The target is a GbsR/MarR family transcriptional regulator from Streptomyces cyaneofuscatus.

Target sequence: MGSLMERWGLPQATGRLFGYLLLRNKPVDLDTMTRELGRAKSGLSVAARQLEAWTLARRSTRPGSRRIDYETVGDLQHLLLVNNAHMRKFTETLSSGIPVAHGEARDRLASLADLFSGFVEQTEALVADWEARRTTS

Starting binder: ESLIDKFIELLEKLAKKNPEFKKFLEKAREIEEEAEDDDEKNLASILLFNQMVREVENNPDMKNALLSL

In silico complex, binder last:
Amino acid sequence: MGSLMERWGLPQATGRLFGYLLLRNKPVDLDTMTRELGRAKSGLSVAARQLEAWTLARRSTRPGSRRIDYETVGDLQHLLLVNNAHMRKFTETLSSGIPVAHGEARDRLASLADLFSGFVEQTEALVADWEARRTTS
Amino acid sequence: ESLIDKFIELLEKLAKKNPEFKKFLEKAREIEEEAEDDDEKNLASILLFNQMVREVENNPDMKNALLSL
């Protein structure tokens, strides 16, 4: 699961961190990440913030601690559903921001809308297929 | 025809307008060539598309390229 993210979706360091957090399945601070992953703290901080921006990870603090912990928000299915909702909002905003499309540009807008709709639908189908596989086995 | 093929066509046009789209075009071509089955291709395409959308939202030049197609 983390290897697919690394291979296809995220910068290499960010994908490795996501896989690590999935395997840990517990909140982890940057100093612990640095020790266990053997990478510079600054690079891990950037990677952790990228995961947070993608809603793949969340940060928290504990009372009495100044250290920030990171953990995964959920699995890949959760990521896809959150991103799909975001993509719908982006599509709505983009469509409302192209009121002056004419002729050739209007045809390209229709093609763009078809593409965006295709990804939204494919994401939903993929999640539904994964849920069906879980319940049957 | 397929979503990845349509995405590649879009990215080819976008990369001509803004070179920052080249990295997405290169990855999309990799997905088409290297994915083993339709499930892997679909997942990888969705992830790449989402990454592009988020970068476009945060980059006015990329956003303008998309809107000016």

Every structure and binding outcome here is computed rather than measured.

## Candidate 1

We begin with K6->R, which is predicted to strengthen binding. In the binder's first helix, lysine only grazes target L115, whereas arginine rests against it and forms a salt bridge with target D114. Arginine's longer reach probably lets it do both jobs. This becomes our baseline, the design we build on.

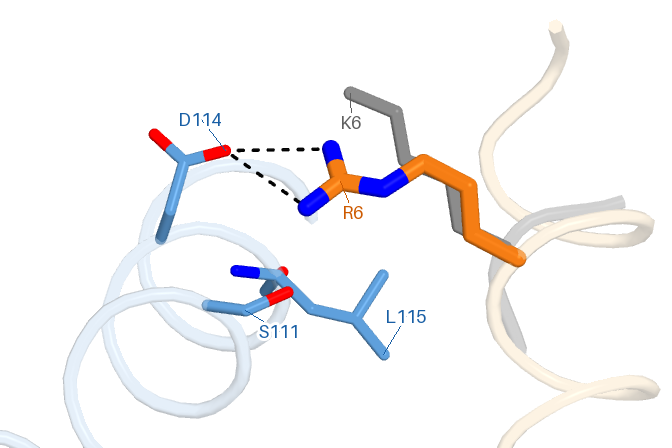
K6->R beside target D114 and L115, with the old side chain gray, the new one orange and target residues blue. Here and below, any dashes link polar atoms that lie close in one sampled model; some don't hold up in repeat predictions, and the text doesn't count them.

## Candidate 2

E30->H/L69->M leaves predicted binding about the same. In helix 2, position 30 trades contact with target W8 for a hydrogen bond to the backbone of target R7. The binder's last residue bonds to target R108 through its own backbone, which either side chain allows. We keep the baseline.

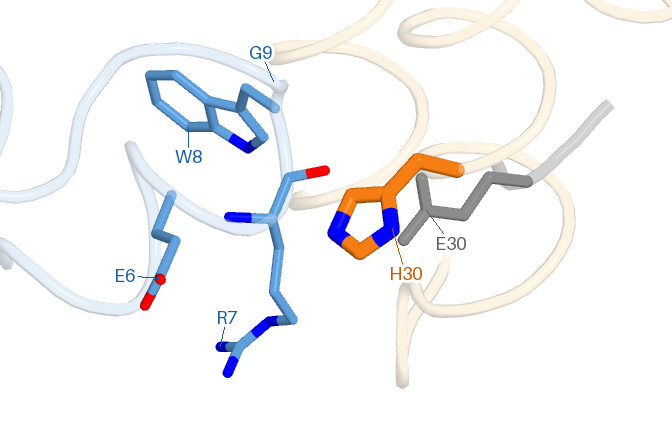
E30->H near target R7 and W8.

## Candidate 3

I46->K is predicted to weaken binding sharply. In helix 3, isoleucine nestles against target Q122, T123 and L126. With lysine, the binder cannot be placed reliably, plausibly because burying a charge there is costly. I46 stays.

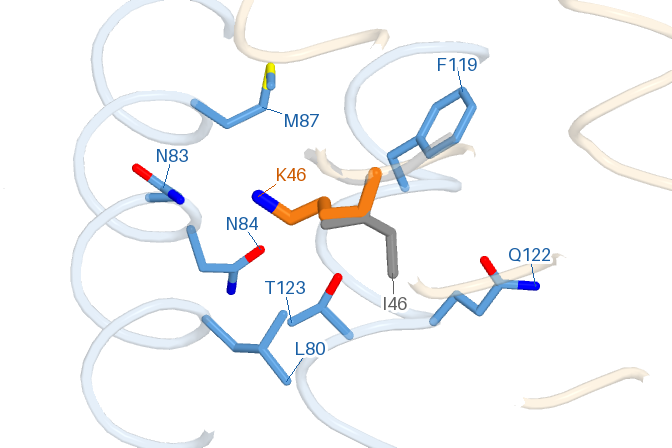
I46->K among target F119, Q122 and T123.

## Candidate 4

With I46->T/R54->K, predicted binding is again far weaker, and the binder's placement is uncertain. Threonine offers less nonpolar surface than isoleucine, while lysine may not reproduce the hydrogen bond from binder R54 to target N83. Either could be responsible, and we retain neither.

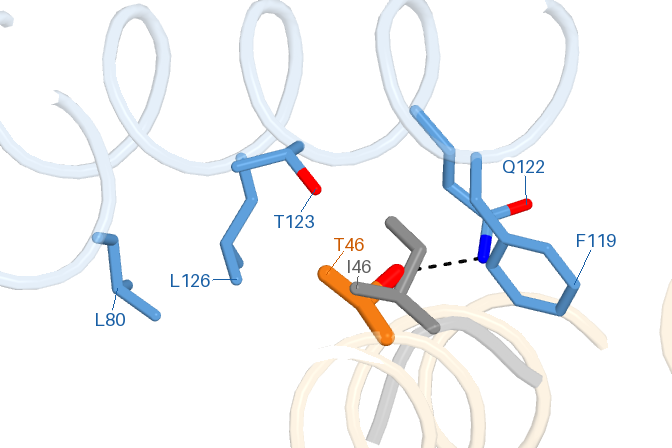
I46->T beside target Q122, T123 and L126.

## Candidate 5

I31->V makes little difference to predicted binding. Both side chains reach target W8 from helix 2, so isoleucine's extra carbon seems dispensable, even though binder E30 loses touch with W8. The baseline stands.

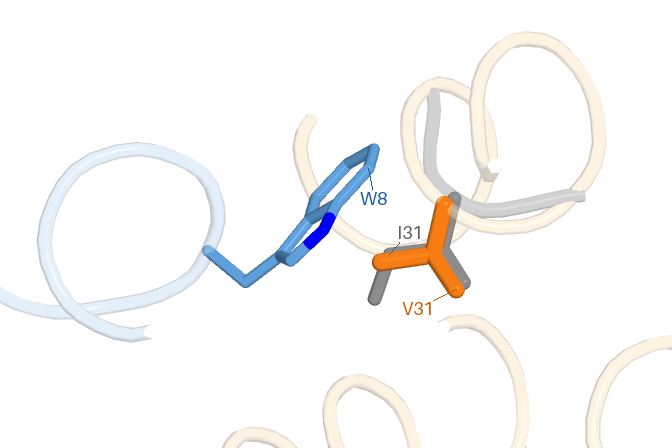
I31->V next to target W8.

## Candidate 6

Together, E30->D/E57->A are predicted to weaken binding greatly, and are dropped. In the baseline, E30 touches target W8, while E57, in helix 3, hydrogen-bonds to target H86 and lies against F90. This candidate yields no dependable arrangement. Since position 30 has already tolerated histidine, suspicion falls on the alanine, although the pair cannot establish that.

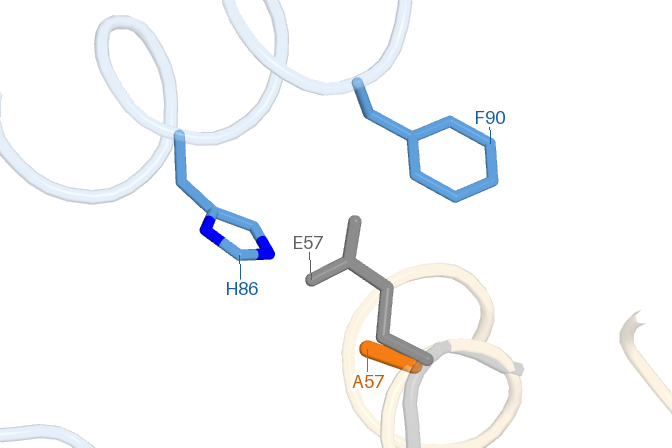
E57->A near target H86 and F90, with the candidate overlaid on the baseline pose.

## Candidate 7

Next, N50->H/R54->K is predicted to weaken binding. In helix 3, N50 touches target W54 and N83; histidine instead meets target L80, N83 and N84 and hydrogen-bonds to T123. But lysine loses arginine's hold on target W54, N83 and H86, the binder shifts, and its E40 loses a salt bridge to target R7. The losses apparently outweigh the gains, so the baseline holds.

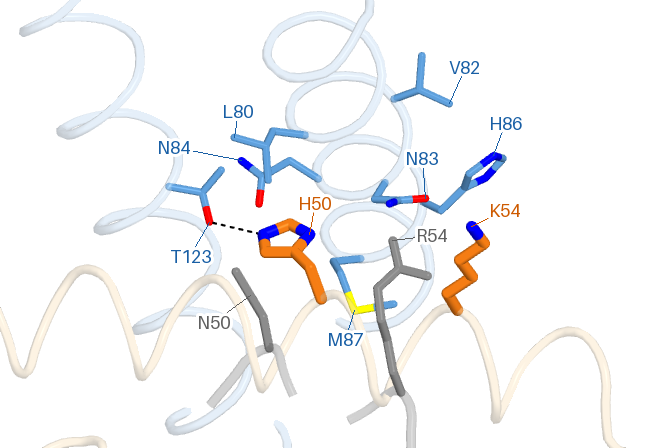
N50->H/R54->K among target N83, H86 and T123.

## Candidate 8

Predicted binding weakens with L47->W. The baseline leucine, in helix 3, fits against target M5 and G9. Tryptophan may be too bulky for that space, though we have no trustworthy model of its contacts. We keep leucine.

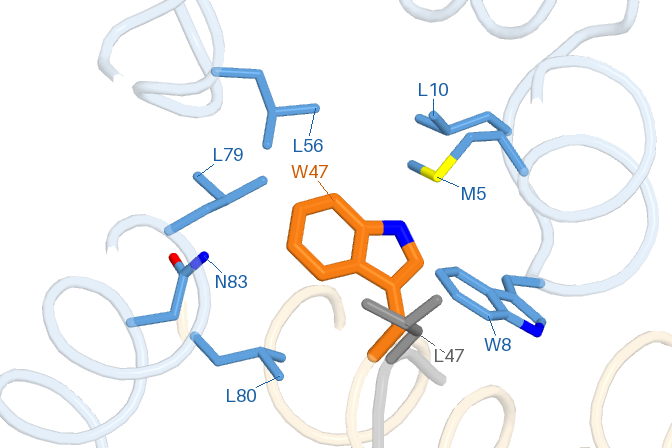
L47->W near target M5, W8 and L80.

## Candidate 9

K27->R/K63->M is predicted to strengthen binding. In helix 2, K27 hydrogen-bonds to the backbone of target R7; arginine also bonds to the backbone of W8 and leans against that residue. In helix 4, K63 has no lasting partner, whereas methionine finds target F90, a natural match for a flexible, nonpolar chain. Either edit may supply the gain, and both enter the baseline.

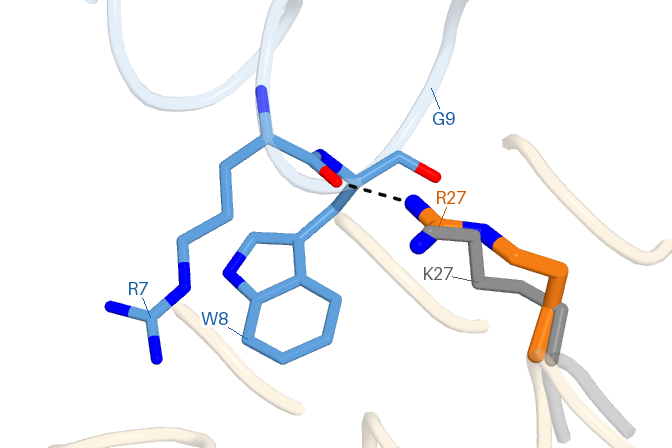
K27->R beside target R7, W8 and G9.

## Candidate 10

The prediction for L3->I/R6->K is weaker binding. In helix 1, position 3 keeps target G118 and F119 but exchanges Q122 for L115. Returning to lysine removes the salt bridge to target D114, undoing our first edit. That probably contributes, while isoleucine's effect remains unresolved. Neither is kept.

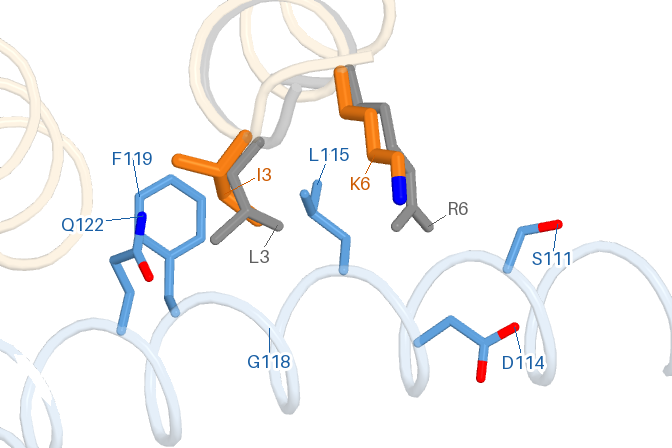
L3->I/R6->K along target D114, L115, F119 and Q122.

## Candidate 11

On its own, R54->F is predicted to strengthen binding. Arginine hydrogen-bonds to target N83 and touches H86. Phenylalanine gives up that bond but spreads across target W54, N83, H86 and M87. This partly aromatic patch seems to suit a broad ring better than a charge, and F54 joins the baseline.

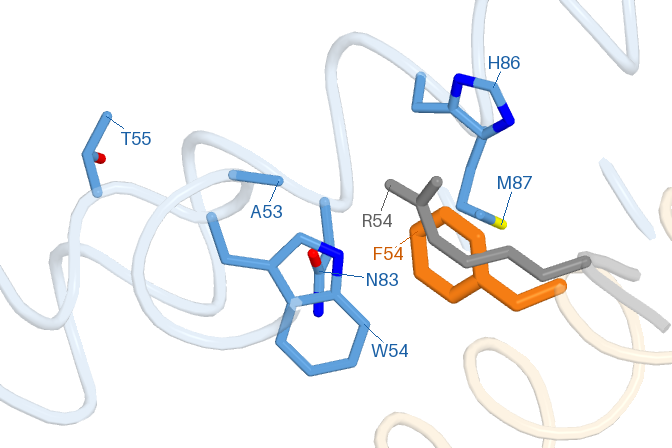
R54->F among target W54, N83, H86 and M87.

## Candidate 12

E57->T is predicted to weaken binding. Threonine still touches target F90 but loses glutamate's hydrogen bond and packing with H86, presumably because it is too short. We keep glutamate.

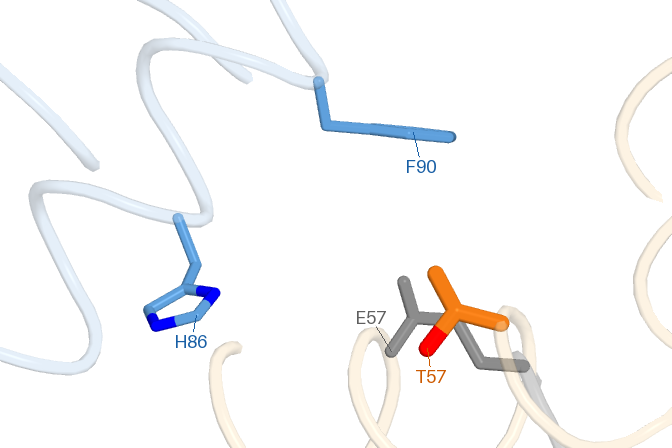
E57->T beside target H86 and F90.

## Candidate 13

E57->D also weakens predicted binding. Notice the complementary loss: aspartate preserves the charge and the hydrogen bond to target H86, but no longer lies against H86 or F90. Glutamate stays, apparently because it supplies both a polar tip and enough length to pack.

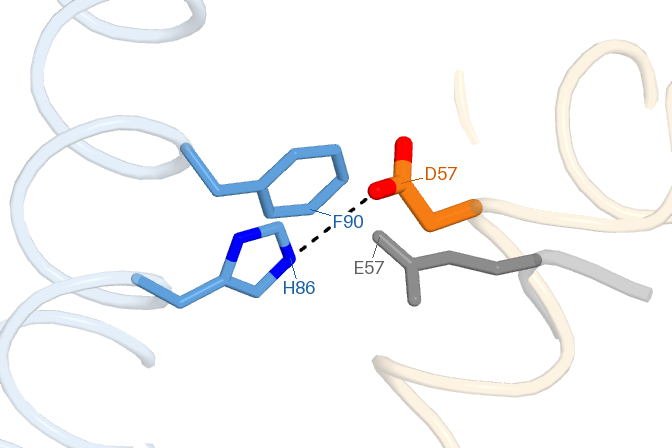
E57->D beside target H86 and F90.

## Candidate 14

With L10->V/K23->P, binding is predicted to strengthen. In helix 1, valine touches target L112 and L115 just as leucine does. At position 23, in helix 2, neither lysine nor proline engages the target consistently. The contacts do not explain this gain, but both edits pass into the baseline.

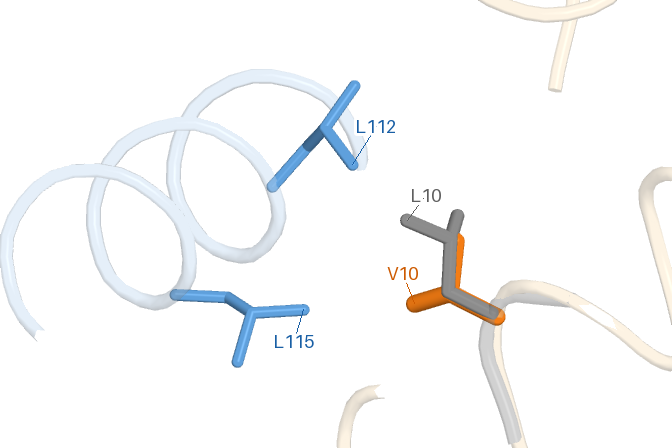
L10->V near target L112 and L115, with the previous binder overlaid on the new pose.

## Candidate 15

M52->W is predicted to weaken binding. Both residues reach target F116 from helix 3, but with tryptophan, binder V10 loses target L115, and binder F54 loses target N83 and H86. The larger side chain may nudge the surrounding interface apart. Methionine remains.

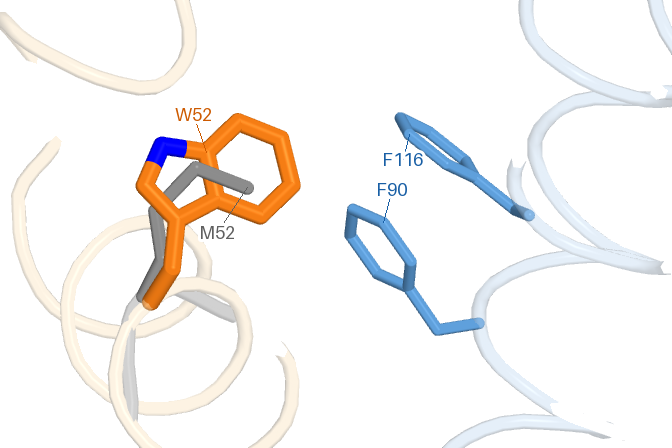
M52->W near target F90 and F116, with the previous binder overlaid on the new pose.

## Candidate 16

Predicted binding is essentially unchanged by A44->M/N50->Q. In helix 3, methionine reaches target W8 where alanine has no stable partner. Glutamine keeps asparagine's contact with target M87 and adds a hydrogen bond to N83. Ordering longer, flexible chains may offset those additions, and neither edit is adopted.

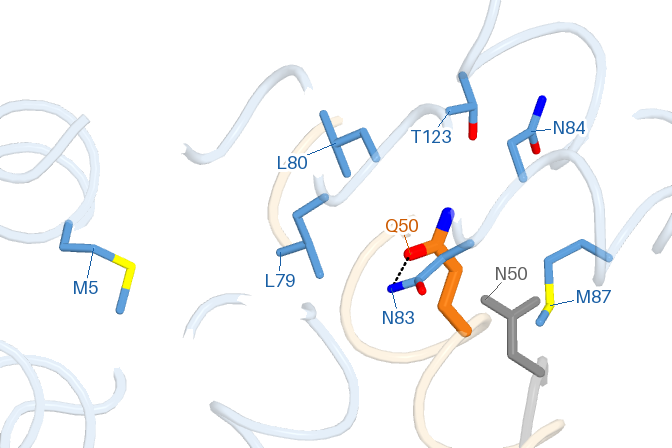
N50->Q beside target N83 and M87.

## What the predictions favor

Our best design is candidate 14, carrying K6->R/L10->V/K23->P/K27->R/R54->F/K63->M. It is predicted to bind far more strongly than the starting binder.

Final sequence: ESLIDRFIEVLEKLAKKNPEFKPFLERAREIEEEAEDDDEKNLASILLFNQMVFEVENNPDMMNALLSL

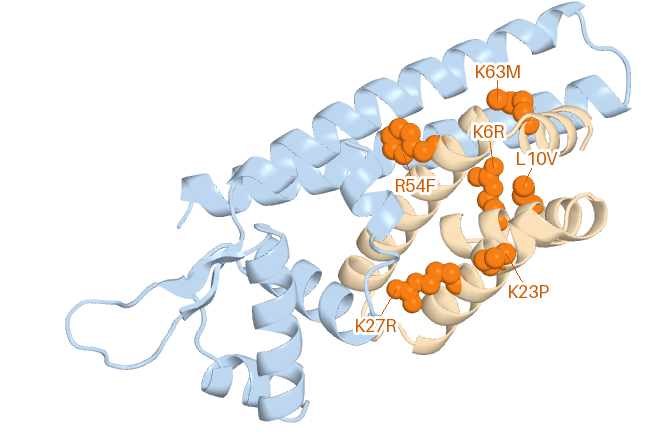
The whole final complex, with the target pale blue, the binder pale orange and side chains that differ from the start as orange spheres.

The predictions favor a largely nonpolar face centered on binder helix 3. Its L43 meets target F18, L22, L80 and L126, its I46 sits against target Q122 and T123, and its F49, M52 and V53 together cover target M87, F90, F116 and F119. An aromatic ring is preferred at binder position 54. From the flanking helices, L3, F7, V10, M63 and L66 extend that face.

Around it, the favored polar residues both bond and pack: arginine at 6 for target D114 and L115, and glutamate at 57 for target H86 and F90. In the final model, binder E36 and E40 also form salt bridges with target R16, though no edit tests them.

The predictions argue against lysine, and possibly threonine, at 46, against shortening E57, and against tryptophan at 47 or 52. They favor side chains that fit their patch of the target while leaving neighboring contacts intact.